Scientist: The surface this nanobody covers is a helix and the neighbouring strand of a TusA-related sulfurtransferase from Eubacteriales.

The target sequence is: MIQRRMTLDHPIGLHDVRKVVERIKNIGEGEELVIQMSSQDSFRAEGIFSVLDKKDYQWTAKGGHDGNDYYIVARKR

The starting nanobody is: QVQLVESGGGLVQAGGSLRLSCAASRRISDFFMMAWFRQAPGKEREFVAKIVITPNYTTYGDSVKGRFTISRDNAEYLVYLQMDSLKPEDTAVYYCAADRKPTSSTRAEDFDYWGQGTQVTVSS

How do they meet?

Colleague: None of these binders has been made or assayed, so structures and binding effects are predictions. Numbering runs sequentially along each chain, without an antibody scheme.

In the binder's CDR2, Thr54, Pro55 and Tyr57 lie against the helix, while Val52 touches target Trp59. In CDR3, Pro102, Thr103 and Ser104 follow the target strand from Gln58 to Ala61. Each step changes the template, meaning the best design so far.

Scientist: What does Phe32→Leu do in CDR1?

Colleague: Predicted affinity rises, and Leu32 enters the template. Neither side chain holds a lasting contact with the target, and binder Val52 loses its contact with target Trp59, so the contacts don't explain the gain.

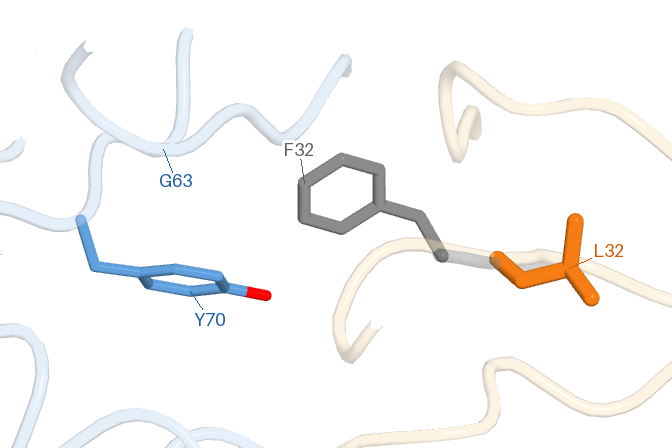
Phe32→Leu, with the old side chain gray, the new one orange, and target Gly63 and Tyr70 blue. The close-ups each come from a single predicted structure, whose polar contacts are dashed; some don't hold up in repeat predictions, and the text doesn't count them.

Scientist: And Tyr57→Pro in the binder's CDR2?

Colleague: It is predicted to destabilize the complex severely. The tyrosine rests against target Glu46, Phe49, Ser50 and Asp53 and hydrogen-bonds to Asp53. Proline has neither its aromatic ring nor its hydroxyl, which may be why the variant cannot be placed reliably.

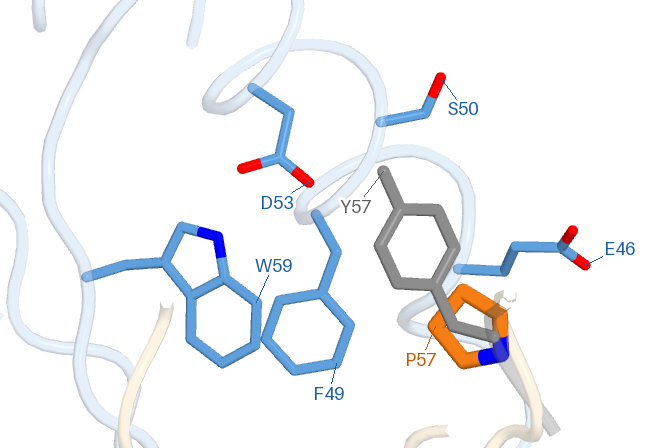
Tyr57→Pro overlaid on the earlier pose, with target Glu46, Phe49, Ser50 and Asp53.

Scientist: What about Thr103→Asn in CDR3?

Colleague: Predicted affinity is about the same, so the template keeps threonine. Both small polar residues lean on target Thr60, apparently to similar effect.

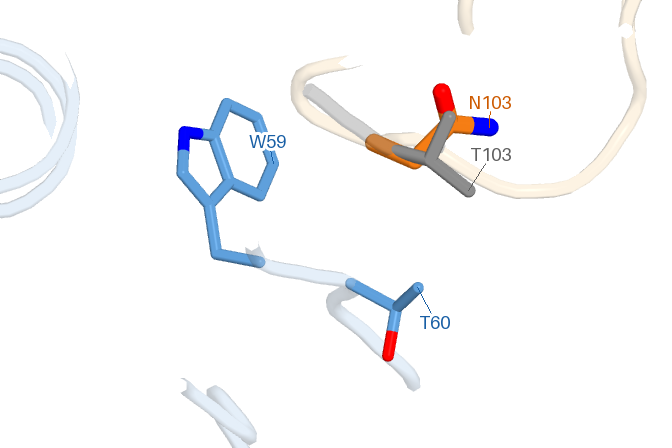
Thr103→Asn, with target Trp59 and Thr60.

Scientist: How does Asp99→Arg, also in CDR3, fare?

Colleague: This swap is expected to enhance affinity and joins Leu32 in the template. Neither residue contacts the target steadily, but binder Thr103 trades its contact with target Thr60 for a hydrogen bond to the Trp59 backbone. The charge reversal may act indirectly, through the loop's shape.

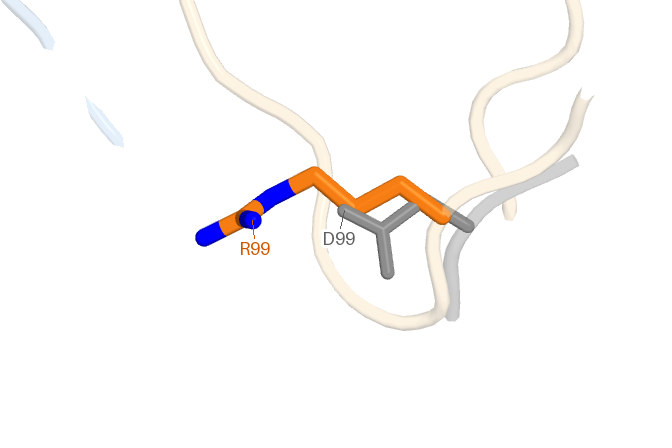
Asp99→Arg, with no target residue near enough to draw.

Scientist: What does Thr103→Asn do with Arg99 present?

Colleague: Again, predicted affinity hardly moves, and threonine stays. Asparagine gives up the hydrogen bond to target Trp59 and touches Thr60 instead, suggesting that this bond is dispensable.

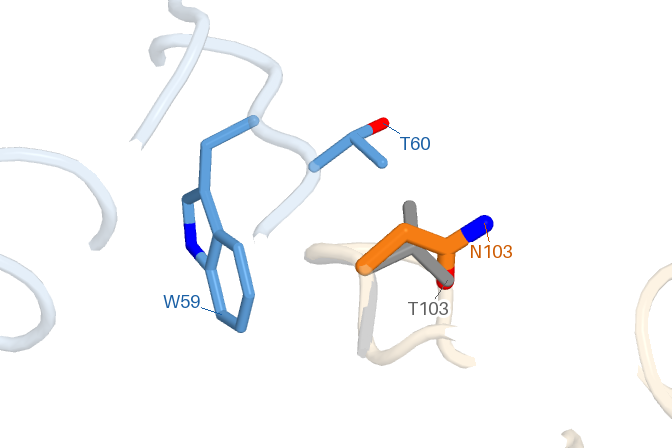
Thr103→Asn in the Arg99 template, with target Trp59 and Thr60.

Scientist: And Thr103→Asp?

Colleague: Predicted affinity falls. Aspartate also exchanges the bond to target Trp59 for contact with Thr60. Binder Val52 regains Trp59, but binder Pro102 loses it, and binder Thr54 loses a backbone hydrogen bond to target Tyr70. Since the similarly sized asparagine is tolerated, the negative charge is a likely cause.

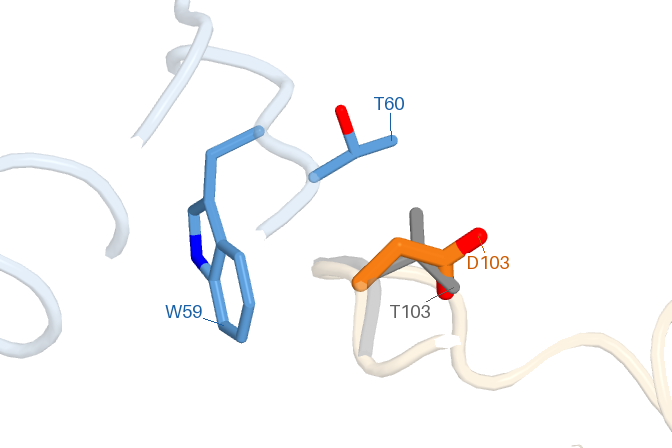
Thr103→Asp, with target Trp59 and Thr60.

Scientist: Back in CDR2, what comes of Tyr57→Leu?

Colleague: It is expected to reduce affinity greatly. Leucine still meets target Glu46 and Phe49 but loses Ser50 and Asp53, hydrogen bond included. A hydrophobic side chain alone seems insufficient without tyrosine's reach and polar tip.

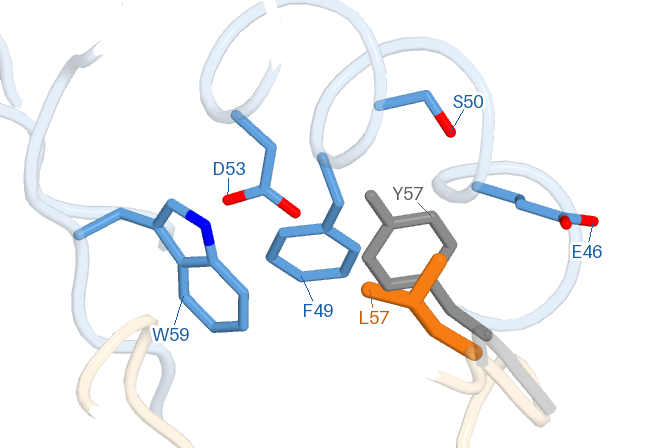
Tyr57→Leu, with target Glu46, Phe49, Ser50 and Asp53.

Scientist: What about Ser104→Trp in CDR3?

Colleague: Predicted affinity falls steeply. Serine nestles against target Gln58 and Trp59, pairs backbone to backbone with Trp59, and makes another hydrogen bond to that backbone. The tryptophan variant has no dependable modelled position, perhaps because such close pairing leaves no room for its rings.

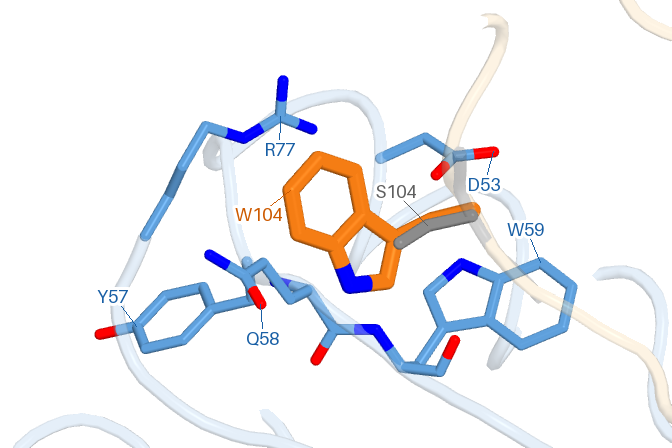
Ser104→Trp overlaid on the earlier pose, with target Gln58, Trp59 and Arg77.

Scientist: How does Thr103→Glu compare with the template?

Colleague: It is predicted to destabilize the complex strongly. Contact with target Thr60 replaces the bond to Trp59, just as with asparagine, so contacts alone don't account for it. Negative charge may again be unfavorable, here on a longer side chain.

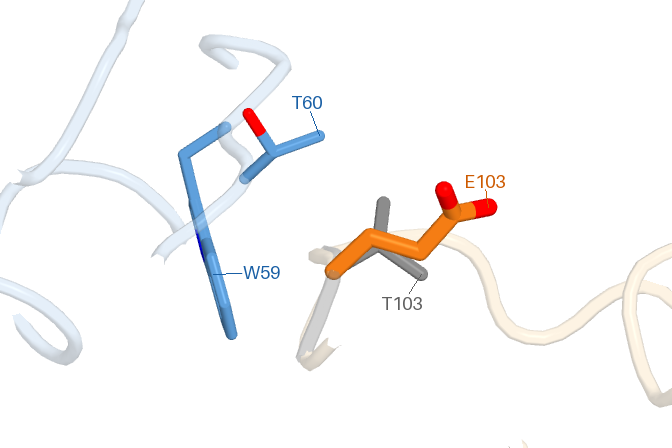
Thr103→Glu, with target Trp59 and Thr60.

Scientist: And Pro55→Ala in CDR2?

Colleague: That step is predicted to stabilize the complex, and the template takes on Ala55. Proline touches target Phe43, Ala45, Glu46 and Phe49, whereas alanine keeps only Phe49, which binder Val52 now also reaches. Binder Phe31 loses target Gly63 and Tyr70, and binder Thr54 loses its bond to Tyr70.

With so much contact lost, the reason is uncertain. A small residue free of proline's ring may let the loop settle better around Phe49.

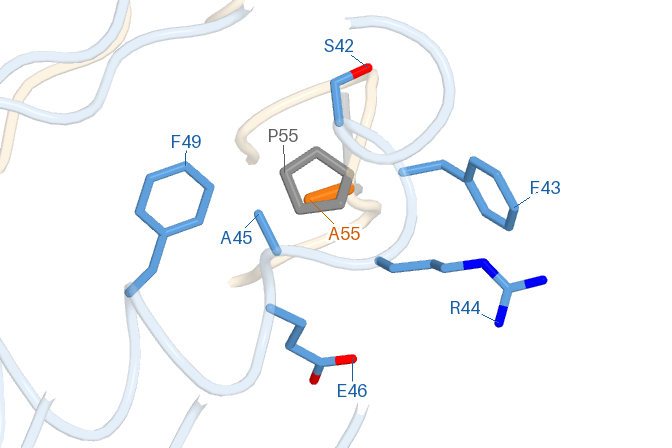
Pro55→Ala, with target Phe43, Ala45, Glu46 and Phe49.

Scientist: What does Tyr57→Asn do in this template?

Colleague: Predicted affinity falls sharply, and no trustworthy arrangement emerges. The binder's tyrosine covers target Glu46, Phe49 and Ser50 while bonding to Asp53. Asparagine can form hydrogen bonds but is probably too short to do both jobs.

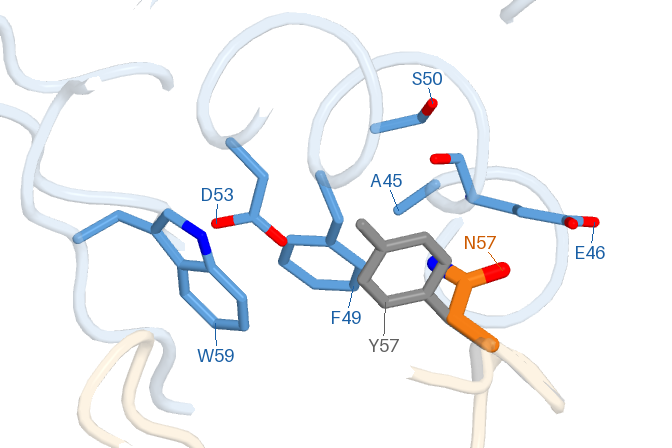
Tyr57→Asn overlaid on the earlier pose, with target Glu46, Phe49, Ser50 and Asp53.

Scientist: And Tyr57→Ile?

Colleague: This too is expected to reduce affinity greatly, and the binder's placement becomes uncertain. Branched, nonpolar isoleucine offers no flat ring to target Phe49 and no hydroxyl to Asp53, which plausibly explains the loss.

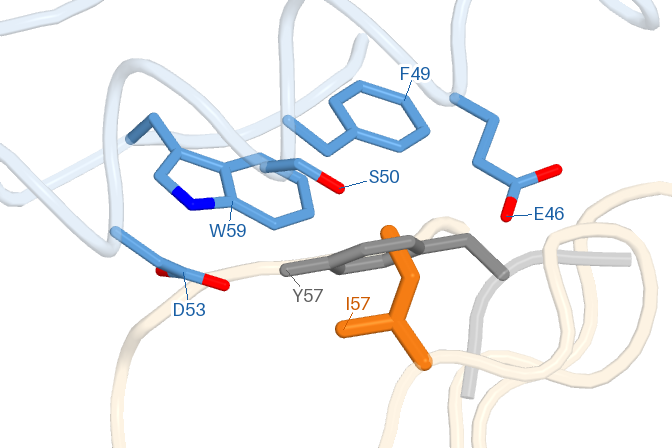
Tyr57→Ile, with target Glu46, Phe49, Ser50 and Asp53.

Scientist: In CDR3, how does Ser104→Leu fare?

Colleague: A large fall in affinity is predicted, with no convincing fit to the target. Like tryptophan, leucine is probably too bulky where serine approaches target Gln58 and Trp59, and its side chain cannot hydrogen-bond.

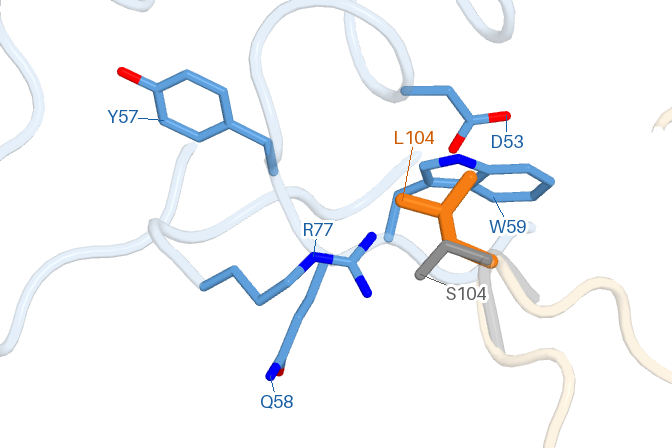
Ser104→Leu overlaid on the earlier pose, with target Gln58, Trp59 and Arg77.

Scientist: What about Ser104→Thr?

Colleague: Predicted affinity falls, though less than with leucine. Threonine keeps both hydrogen bonds to target Trp59 and the Gln58 contact, but no longer packs against Trp59. Binder Phe31 gains contact with target Gly63, and binder Thr103 bonds to target Thr60, without making up the difference. Even an extra methyl group seems to crowd this spot.

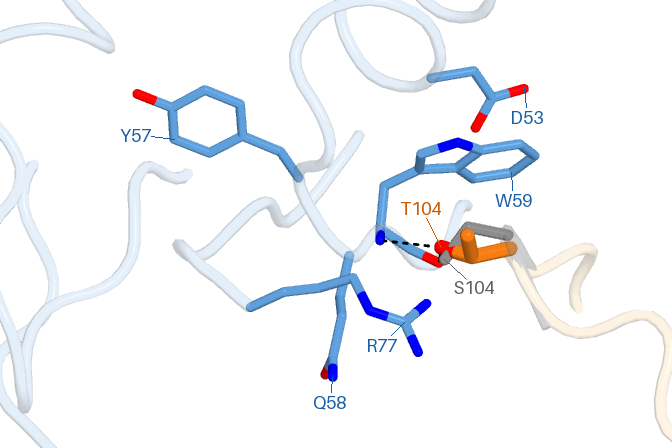
Ser104→Thr, with target Gln58, Trp59 and Arg77.

Scientist: What happens with Thr103→Trp?

Colleague: The swap is predicted to destabilize the complex badly. In place of threonine's hydrogen bond, tryptophan spreads over target Gln58, Trp59, Thr60, Val73, Ala74 and Arg75, and the binder shifts.

New contacts include a salt bridge from binder Lys50 to target Asp53, but binder Val52 leaves target Phe49 and binder Pro102 leaves target Trp59. The large ring appears to gain its contacts at the expense of the overall fit.

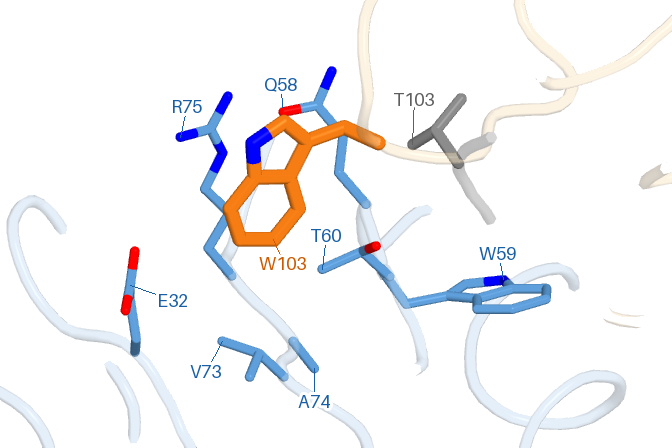
Thr103→Trp, the old binder overlaid on the new pose, with target Gln58 to Thr60 and Val73 to Arg75.

Scientist: And next door, Pro102→Trp?

Colleague: Predicted affinity falls a long way. Proline sits against target Trp59 and Ala61 and pairs with the Ala61 backbone. Tryptophan instead meets target Gly63, Gly64 and Gly67 as the binder moves. Despite new contacts elsewhere, binder Thr103 and Ser104 each lose a hydrogen bond to Trp59, suggesting that CDR3 is pulled out of line with the strand.

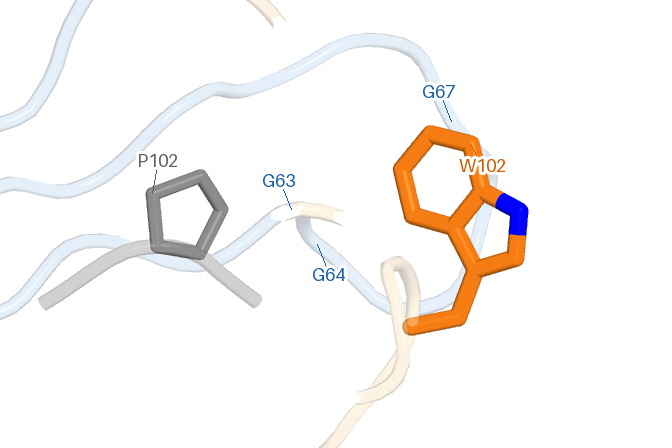
Pro102→Trp, the old binder overlaid on the new pose, with target Gly63, Gly64 and Gly67.

Scientist: How about Pro102→His?

Colleague: It is expected to reduce affinity severely, leaving no reliable binding geometry. Proline's compact, rigid ring may both fit against target Trp59 and shape the backbone for Ala61, in a way neither aromatic replacement can.

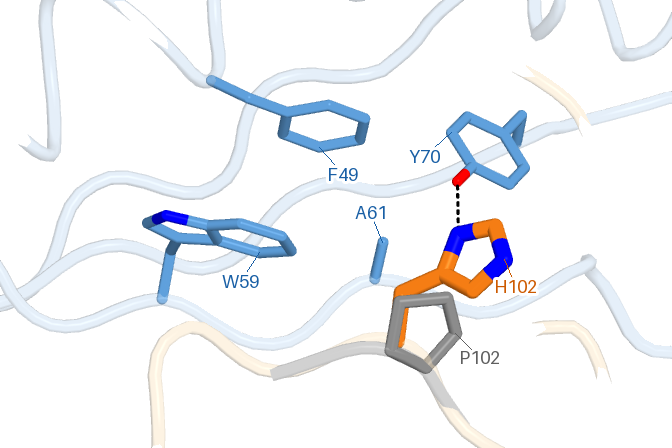
Pro102→His, with target Phe49, Trp59, Ala61 and Tyr70.

Scientist: What does Ala55→Tyr do in CDR2?

Colleague: Predicted affinity falls heavily. Where alanine touches only target Phe49, tyrosine adds Phe43, Glu46 and a hydrogen bond to the Ser42 backbone. Binder Thr103 gains target Thr60, but binder Val52 loses Phe49, and binder Pro102 trades its packing against target Ala61 for Phe49. Bulk here seems to disturb how both loops sit.

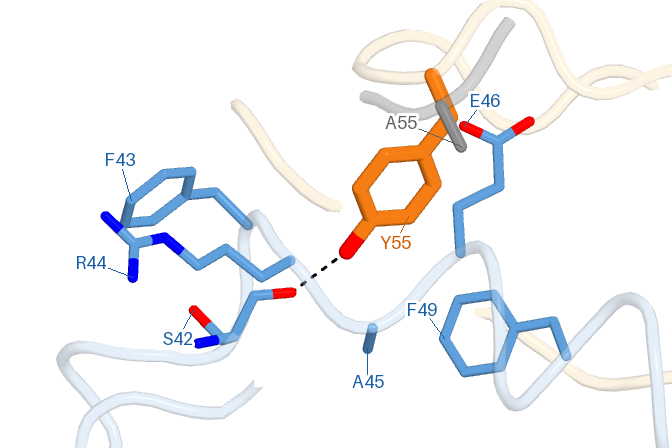
Ala55→Tyr, the old binder overlaid on the new pose, with target Ser42, Phe43, Glu46 and Phe49.

Scientist: Which design comes out best overall?

Colleague: The one carrying Phe32→Leu + Pro55→Ala + Asp99→Arg. Its predicted affinity is far above the starting design's, and its interface is modelled with confidence.

Its sequence is: QVQLVESGGGLVQAGGSLRLSCAASRRISDFLMMAWFRQAPGKEREFVAKIVITANYTTYGDSVKGRFTISRDNAEYLVYLQMDSLKPEDTAVYYCAARRKPTSSTRAEDFDYWGQGTQVTVSS

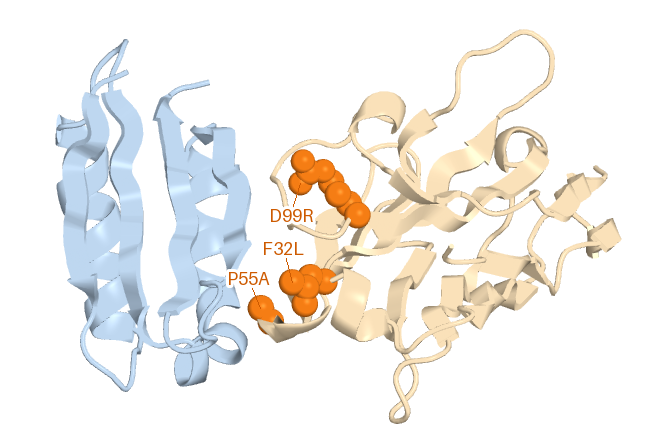
The whole final complex, with the target pale blue, the binder pale orange, and side chains that differ from the start as orange spheres.

Scientist: So what does this target want from a binder?

Colleague: Along the helix, the predictions favor tyrosine at binder position 57, covering target Glu46, Phe49 and Ser50 and hydrogen-bonding to Asp53. Nearby, they favor a small alanine at 55, which shares target Phe49 with binder Val52.

Along the strand, they favor compact residues that allow backbone pairing: binder Pro102 with target Ala61, and binder Ser104 with target Trp59. Between them, position 103 accepts neutral, polar threonine or asparagine. Binder Leu32 and Arg99 also raise predicted affinity, though without steady target contacts.

The predictions argue against shorter, nonaromatic replacements at binder position 57, negative charge at 103, bulky aromatics at 55, 102 or 103, and enlarging Ser104. Extra contacts are a poor guide here, since the favored design is the one that appears to keep both loops closely seated.